# Editing a nanobody against ribonuclease HI

The target is ribonuclease HI from an unclassified Lactobacillus, an enzyme that cleaves the RNA strand of RNA-DNA hybrids.

Target sequence: MQLYTDAATTPANHQSAAGILLVEAGKQHQFKQVLPPSDNHTAEFLAAIAGFKLILDTYGPNQAVFFFTDSQVVAESVSKAYSKSFSVELKTLLHLQDQCQVVITRWIPESENHGAHQLAQQGLHLKA

Starting nanobody: QVQLVESGGGLVQAGGSLRLSCVVSGSVSNIFSIGWYRQAPGKQRELVAAIIVDVLISYVDSVKGRFTISKDNAKKTVYLQMNSLKPEDTADYFCNLELLSKSGGDVWGQGTQVTVSS

The predicted pose of the binder on its target:
């Protein structure tokens, strides 16, 4: 299955939301998730965490996942299994990924992540 | 159907402590986070503290080092220990459970008032 995540953060008050697009058996499943107020890099990690938790809760362990993110920090941290600034977020993400059968993490440009981006923007408007 | 019931609010002098409790009843799946928000008169509701995917803990900067969020899974209860309380902590405190859903969903408690006198 394919997982696309993105985050949106409002600069003024750090309101944050995640957009999650899951492609499974040729069908798109779209999710929006309000996140705790976060800087943009933290919000990208939380969006990825939400995406993998959704997969594990819905489909169970041992899934094969192609994970796409436009966050260079997330993609590089996963590739190196190391982050100086985001070690707790990365550890949490890797723990969720380890419950999958296999995860291939790939960086993509923002222009190729439009679906998750739109969902993240919509998520910013879920607050009353 | 899920219900959240807060308790533990009240009147306390500055420098004092309170412990808020939130009891979760019912069955729920796809929980992303559970935590506490607060709303002071004339202000927007803001996050105070959250437990995300059972492991990540987040606090708003103004409460770091003073407030501690925790949970007891056996009792289905989430706690907010509030120490070194200040008048600016005066607000209605709400328990919130955020769900992963296609439309974005959450569950709110009715709130508990915390008043901190100087």
């Amino acid at each position: 299955m394919q997982l696309y995540t993105d985050a949106a953060t409002t600069p003024a008050n750090h309101q944050s939301a995640a957009g999650i697009l899951l492609v499974e058996a040729g069908k798109q499943h779209q999710f929006k998730q309000v996140l705790p107020p976060s800087d943009n890099h933290t919000a990208e990690f939380l969006a990825a965490i939400a995406g993998f938790k959704l997969i594990l809760d819905t489909y169970g362990p041992n899934q094969a996942v192609f994970f796409f993110t436009d966050s260079q920090v997330v993609a590089e941290s996963v590739s190196k299994a190391y982050s100086k600034s985001f070690s707790v977020e990365l550890k949490t993400l890797l723990h969720l990924q380890d419950q999958c059968q296999v995860v291939i993490t790939r960086w993509i440009p923002e222009s190729e992540n439009h679906g998750a981006h739109q969902l993240a923007q919509q998520g910013l408007h879920l607050k009353a | 159907q899920v219900q959240l019931v807060e308790s533990g609010g009240g009147l306390v002098q500055a420098g004092g402590s309170l412990r808020l409790s939130c009891v979760v009843s019912g069955s729920v799946s796809n929980i992303f986070s559970i935590g506490w928000y607060r709303q002071a008169p004339g202000k927007q509701r803001e996050l105070v503290a959250a437990i995300i995917v059972d492991v990540l803990i987040s606090y708003v900067d103004s409460v770091k080092g003073r407030f501690t969020i925790s949970k007891d899974n056996a009792k289905k209860t989430v706690y907010l220990q509030m120490n070194s309380l200040k008048p600016e902590d005066t607000a209605d405190y709400f328990c919130n459970l955020e769900l992963l859903s296609k439309s974005g969903g959450d569950v709110w408690g009715q709130g508990t008032q915390v008043t901190v006198s100087s």

Residues are numbered sequentially along each chain, not by an antibody scheme. All structures are computed, and the effect of each edit is inferred from how a structure predictor rates the interface, with nothing measured.

The site on the target includes a strand carrying F31 and Q33, the loop from L35 to P37, a helix presenting L46, I49, A50, K53 and L54, and another with V88 and T92. The nanobody meets this largely nonpolar surface with CDR1 near the middle, CDR2 across the helices, CDR3 beside the strand and its framework against the loop. Each variant is built on the running best, initially the starting nanobody.

## 1. V53P/L56D

Both edits fall in CDR2, where V53 rests against target I49 and K53, and L56 against target V88. The variant comes out far behind in the prediction and is discarded.

It has no reliable pose to inspect. Proline may distort the loop, and aspartate may be costly to bury against a nonpolar surface, but their effects cannot be separated.

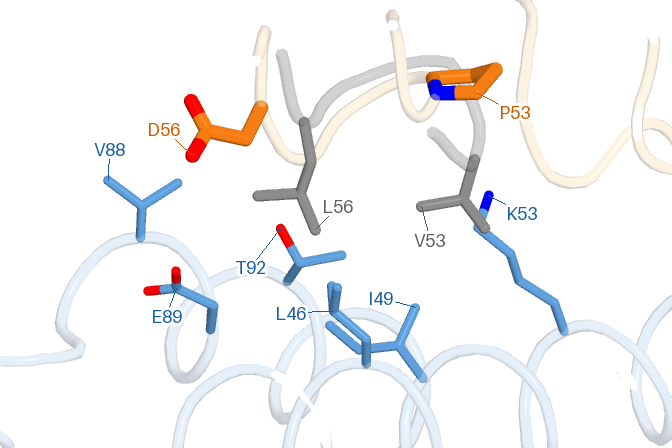
V53P/L56D near target I49, K53 and V88, with old side chains in gray, new ones in orange and target residues in blue. Each close-up shows one of several predicted models, with close polar atoms joined by dashes; the text goes by what most predictions agree on, which may be fewer bonds.

## 2. V53K/S101Y

Lysine replaces the CDR2 valine lying against target I49 and K53, while tyrosine replaces a CDR3 serine that grazes target F31. The result is a much poorer predicted binder, so the start remains the running best.

The nanobody cannot be placed with confidence. Repulsion from target K53 is one plausible cause, and crowding by the large tyrosine ring is another.

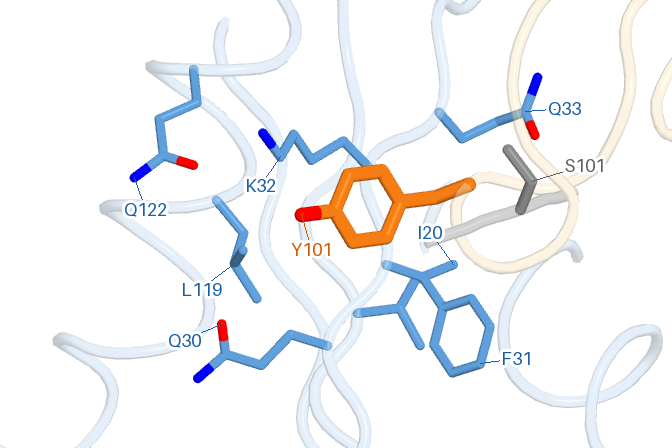
S101Y laid onto the earlier design's pose, near target F31, K32 and Q33.

## 3. F32V/L99F

In CDR1, F32 nestles among target Q33, L35 and A50, whereas L99 in CDR3 only brushes target Q33. Shrinking the first and enlarging the second gives a variant far inferior by the score, and neither edit is kept.

No dependable pose emerges. Valine probably cannot fill the space the ring occupied, although the added bulk at position 99 may also matter.

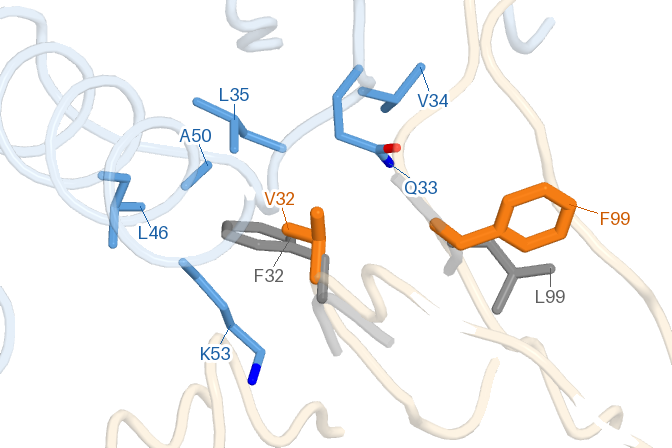
F32V/L99F with target Q33, L35, L46 and A50.

## 4. L99I

The CDR3 leucine that skims target Q33 now becomes its isomer, isoleucine. The prediction is essentially unchanged, and L99 stays.

I99 makes the same faint contact. With so little of this side chain against the target, its branching seems to matter little.

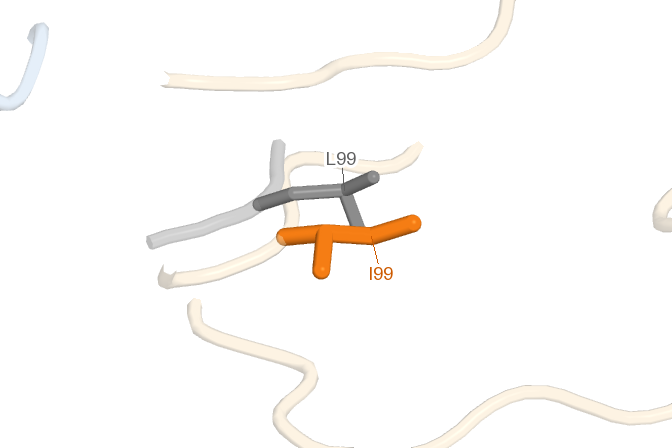
L99I, with no target residue close enough to be drawn.

## 5. S103N/D106Q

Neither S103 nor D106, both in CDR3, has a consistent contact with the target. With amide side chains at both positions, the variant comes out ahead in the prediction and becomes the running best.

Q106 lies against target V34 and A128, while N103 lightly touches target K32 and L126. The unedited K102 and G104 also gain backbone hydrogen bonds to the backbone of target K32. A longer, neutral side chain may suit the nonpolar patch better than aspartate and help settle CDR3 along the strand, though the gain belongs to the pair of edits.

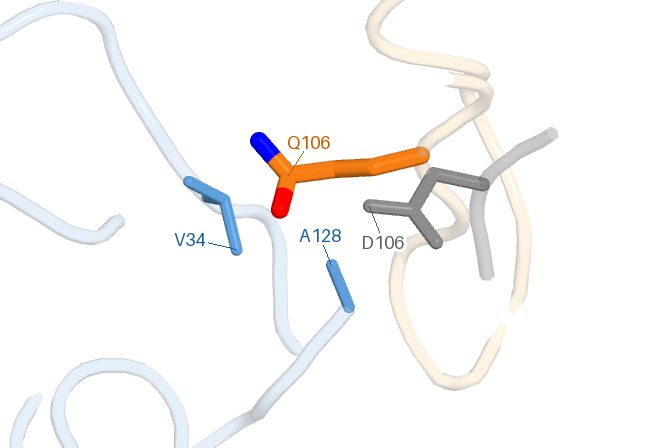
D106Q beside target V34 and A128.

## 6. N103V

The newly introduced N103, in glancing contact with target K32 and L126, is changed to valine. The two designs are about level by the score, so N103 is retained.

Valine grazes the same residues, which suggests that the previous gain does not depend on an amide at this position.

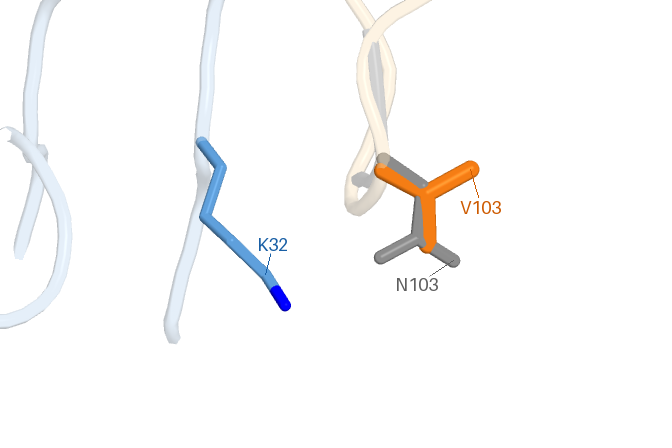
N103V next to target K32.

## 7. F32K

Lysine takes the place of the CDR1 ring that sits against target L35 and A50 in the running best. This single edit makes a far poorer predicted binder and is dropped.

The model no longer settles on a trustworthy pose. The likely reason is that a flexible, charged chain replaces a broad hydrophobic group in the middle of the site. Unlike variant 3, this one isolates the importance of F32.

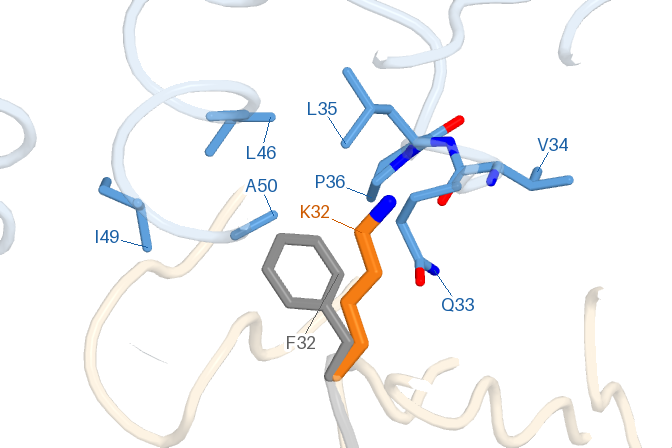
F32K laid onto the earlier design's pose, among target L35, L46 and A50.

## 8. L56I

In CDR2, L56 currently contacts target V88 and E89. Swapping it for isoleucine yields a better predicted binder, and the edit is carried forward.

I56 lies against target E89 and T92, while the nanobody's V53 loses its contact with target K53. Since size and hydrophobicity hardly change, shape is the likely explanation: a branch nearer the backbone may fit this helix better.

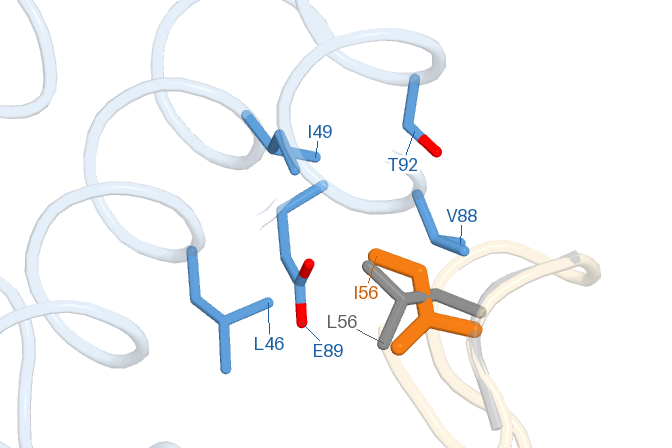
L56I with target V88, E89 and T92.

## 9. N30L/E98Q

N30 in CDR1 just reaches target D57, and E98 in CDR3 lies across target V34, L35 and P36. The variant with leucine and glutamine is superior by the score and takes over as the running best.

L30 rests against target K53 and D57, plausibly using the carbon portions of their side chains. Q98 keeps the contacts glutamate had, without holding a charge against nonpolar residues. Either edit, or both, could account for the gain.

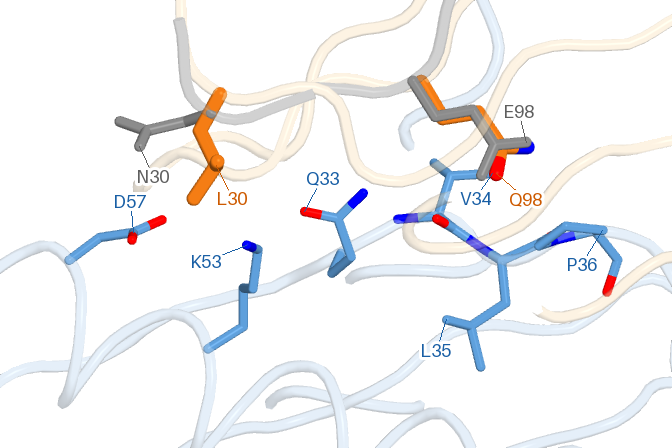
N30L/E98Q with target V34, L35, P36, K53 and D57.

## 10. K102G/G104E

Both edited CDR3 residues hydrogen-bond through their backbones to target K32, and K102 also leans on target F31. The variant finishes roughly even in the prediction and is not adopted.

G102 and E104 make only light contacts, and L30, F32 and L100 each lose some packing. However, N103 now hydrogen-bonds to the backbone of target K32. The loop appears to compensate by holding the same strand through a different residue.

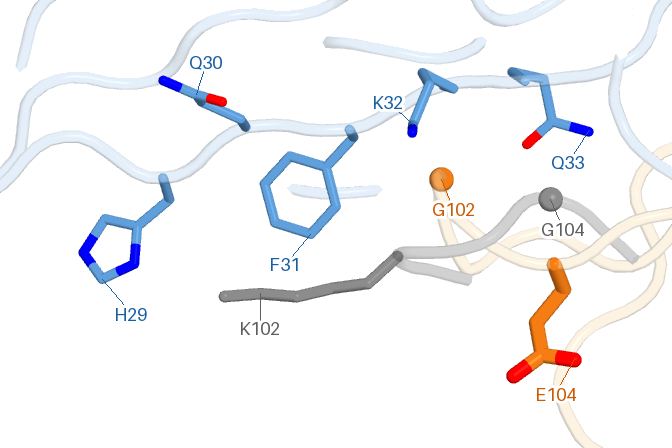
K102G/G104E along the target strand from H29 to Q33.

## 11. L100R/G104K

In CDR3, L100 sits among target Q33, A50, K53 and L54, and G104 bonds to the backbone of target K32. Making both positively charged puts the variant far behind in the prediction, and it is set aside.

R100 forms a salt bridge with target D57, but lies near the like charge of target K53 and gives up leucine's other packing. K104 loses the backbone bond, L30 parts from target K53 and D57, and F32 from target L46. The salt bridge apparently cannot repay these losses, though neither edit can be blamed alone.

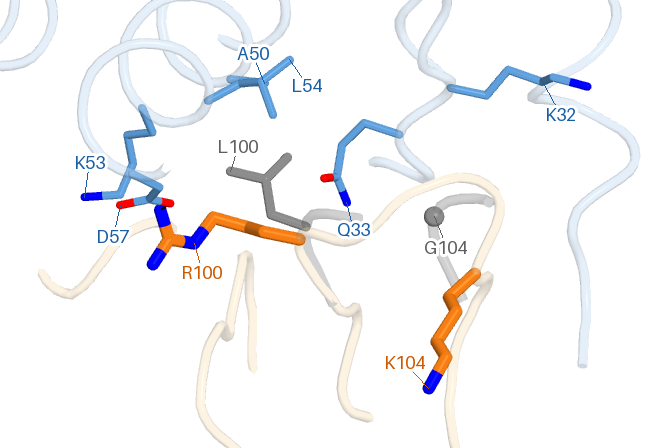
L100R/G104K with target K32, Q33, K53, L54 and D57.

## 12. K102R

Arginine replaces the CDR3 lysine that contacts target F31 and bonds to the backbone of target K32. Predicted binding is about the same, so K102 remains.

R102 preserves both interactions. Either long side chain can lie against the aromatic ring, and the larger charged tip seems to add nothing.

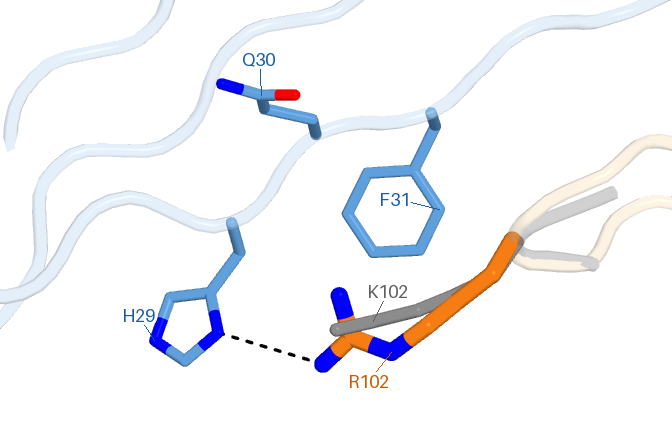
K102R near target H29, Q30 and F31.

## 13. I56V/S101G

These edits shorten I56, which meets target E89 and T92 from CDR2, and S101, which skims target F31, K32 and Q33 from CDR3. The variant is inferior by the score, and the running best stands.

V56 still touches target E89 but no longer T92. G101 makes only faint contacts, and neighboring K102 loses both its packing against target F31 and its backbone bond to target K32. Shorter reach in CDR2 and a more flexible CDR3 could each contribute.

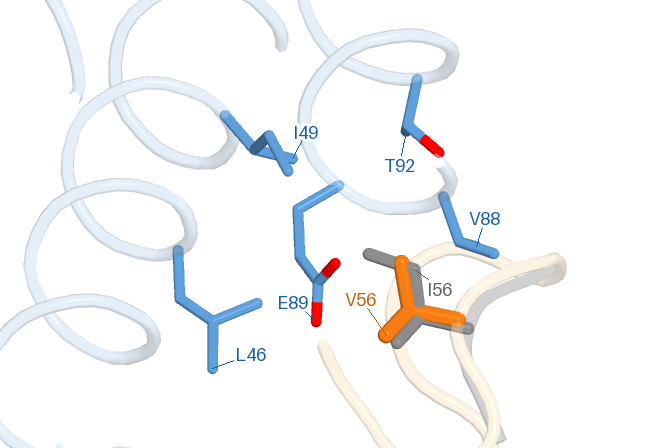
I56V with target V88, E89 and T92.

## 14. L99H

In the running best, L99 of CDR3 hydrogen-bonds through its backbone to target Q33. Histidine here makes no clear difference to the score, and leucine is kept.

H99 only brushes target Q33, and Q106 loses its contact with target V34. The contacts do not explain why these losses are tolerated.

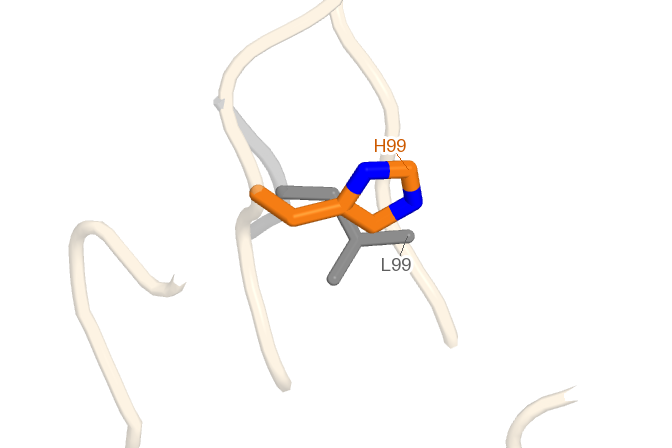
L99H, with no target residue near enough to appear.

## 15. I56L/Q106D

Two positions return to their starting residues: I56, which contacts target E89 and T92, and Q106, which rests on target V34. The reverted design is a poorer predicted binder and is not kept.

L56 shifts back to target V88, and D106 scarcely reaches target V34 and A128. The result agrees with variant 8 on the value of isoleucine, but leaves the separate contribution of Q106 uncertain.

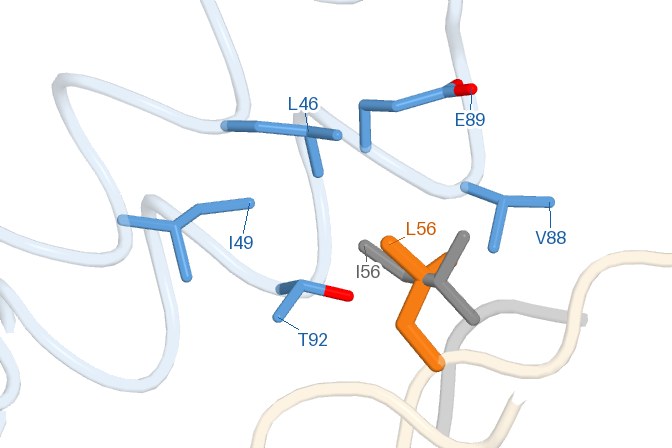
I56L beside target V88, E89 and T92.

## The final design

The overall best is variant 9, which carries N30L/L56I/E98Q/S103N/D106Q. It comes out far ahead of the start in the prediction, with a confidently modelled interface.

Final sequence: QVQLVESGGGLVQAGGSLRLSCVVSGSVSLIFSIGWYRQAPGKQRELVAAIIVDVIISYVDSVKGRFTISKDNAKKTVYLQMNSLKPEDTADYFCNLQLLSKNGGQVWGQGTQVTVSS

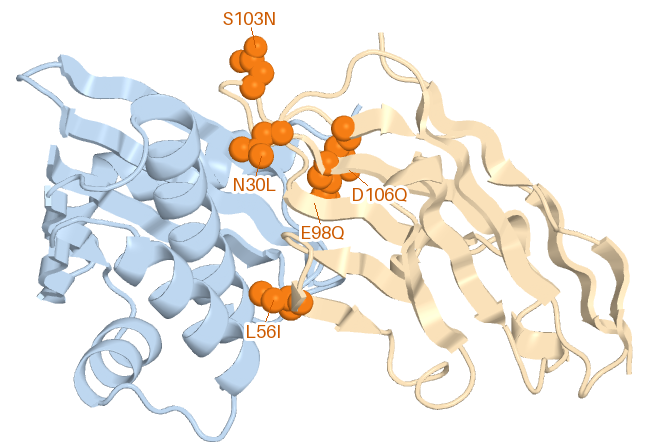
The final complex, with the target in pale blue, the nanobody in pale orange and side chains that differ from the start as orange spheres.

## What this target wants from a binder

The predictions favor a hydrophobic center, with the nanobody's aromatic F32 against target L35, L46 and A50, and L100 against target Q33, A50, K53 and L54. In CDR2, aliphatic I52, V53, V55 and I56 cover the helices, with isoleucine preferred to leucine at 56. Framework Y37 and L47 rest on target P37.

Around that center, the favored design has leucine at 30 and neutral glutamines at 98 and 106, although each arrived as part of a pair. CDR3 holds the backbone of target K32 through its own backbone, and positions 99, 102 and 103 accept some substitutions without benefit.

The clearest thing to avoid is lysine in place of the nanobody's F32. Paired edits also argue against charge at 53, 56 or 100, proline at 53, a small side chain at 32, and shortening 56 and 101 together. Overall, the predictions favor close nonpolar fit and backbone pairing along the target strand over added charge.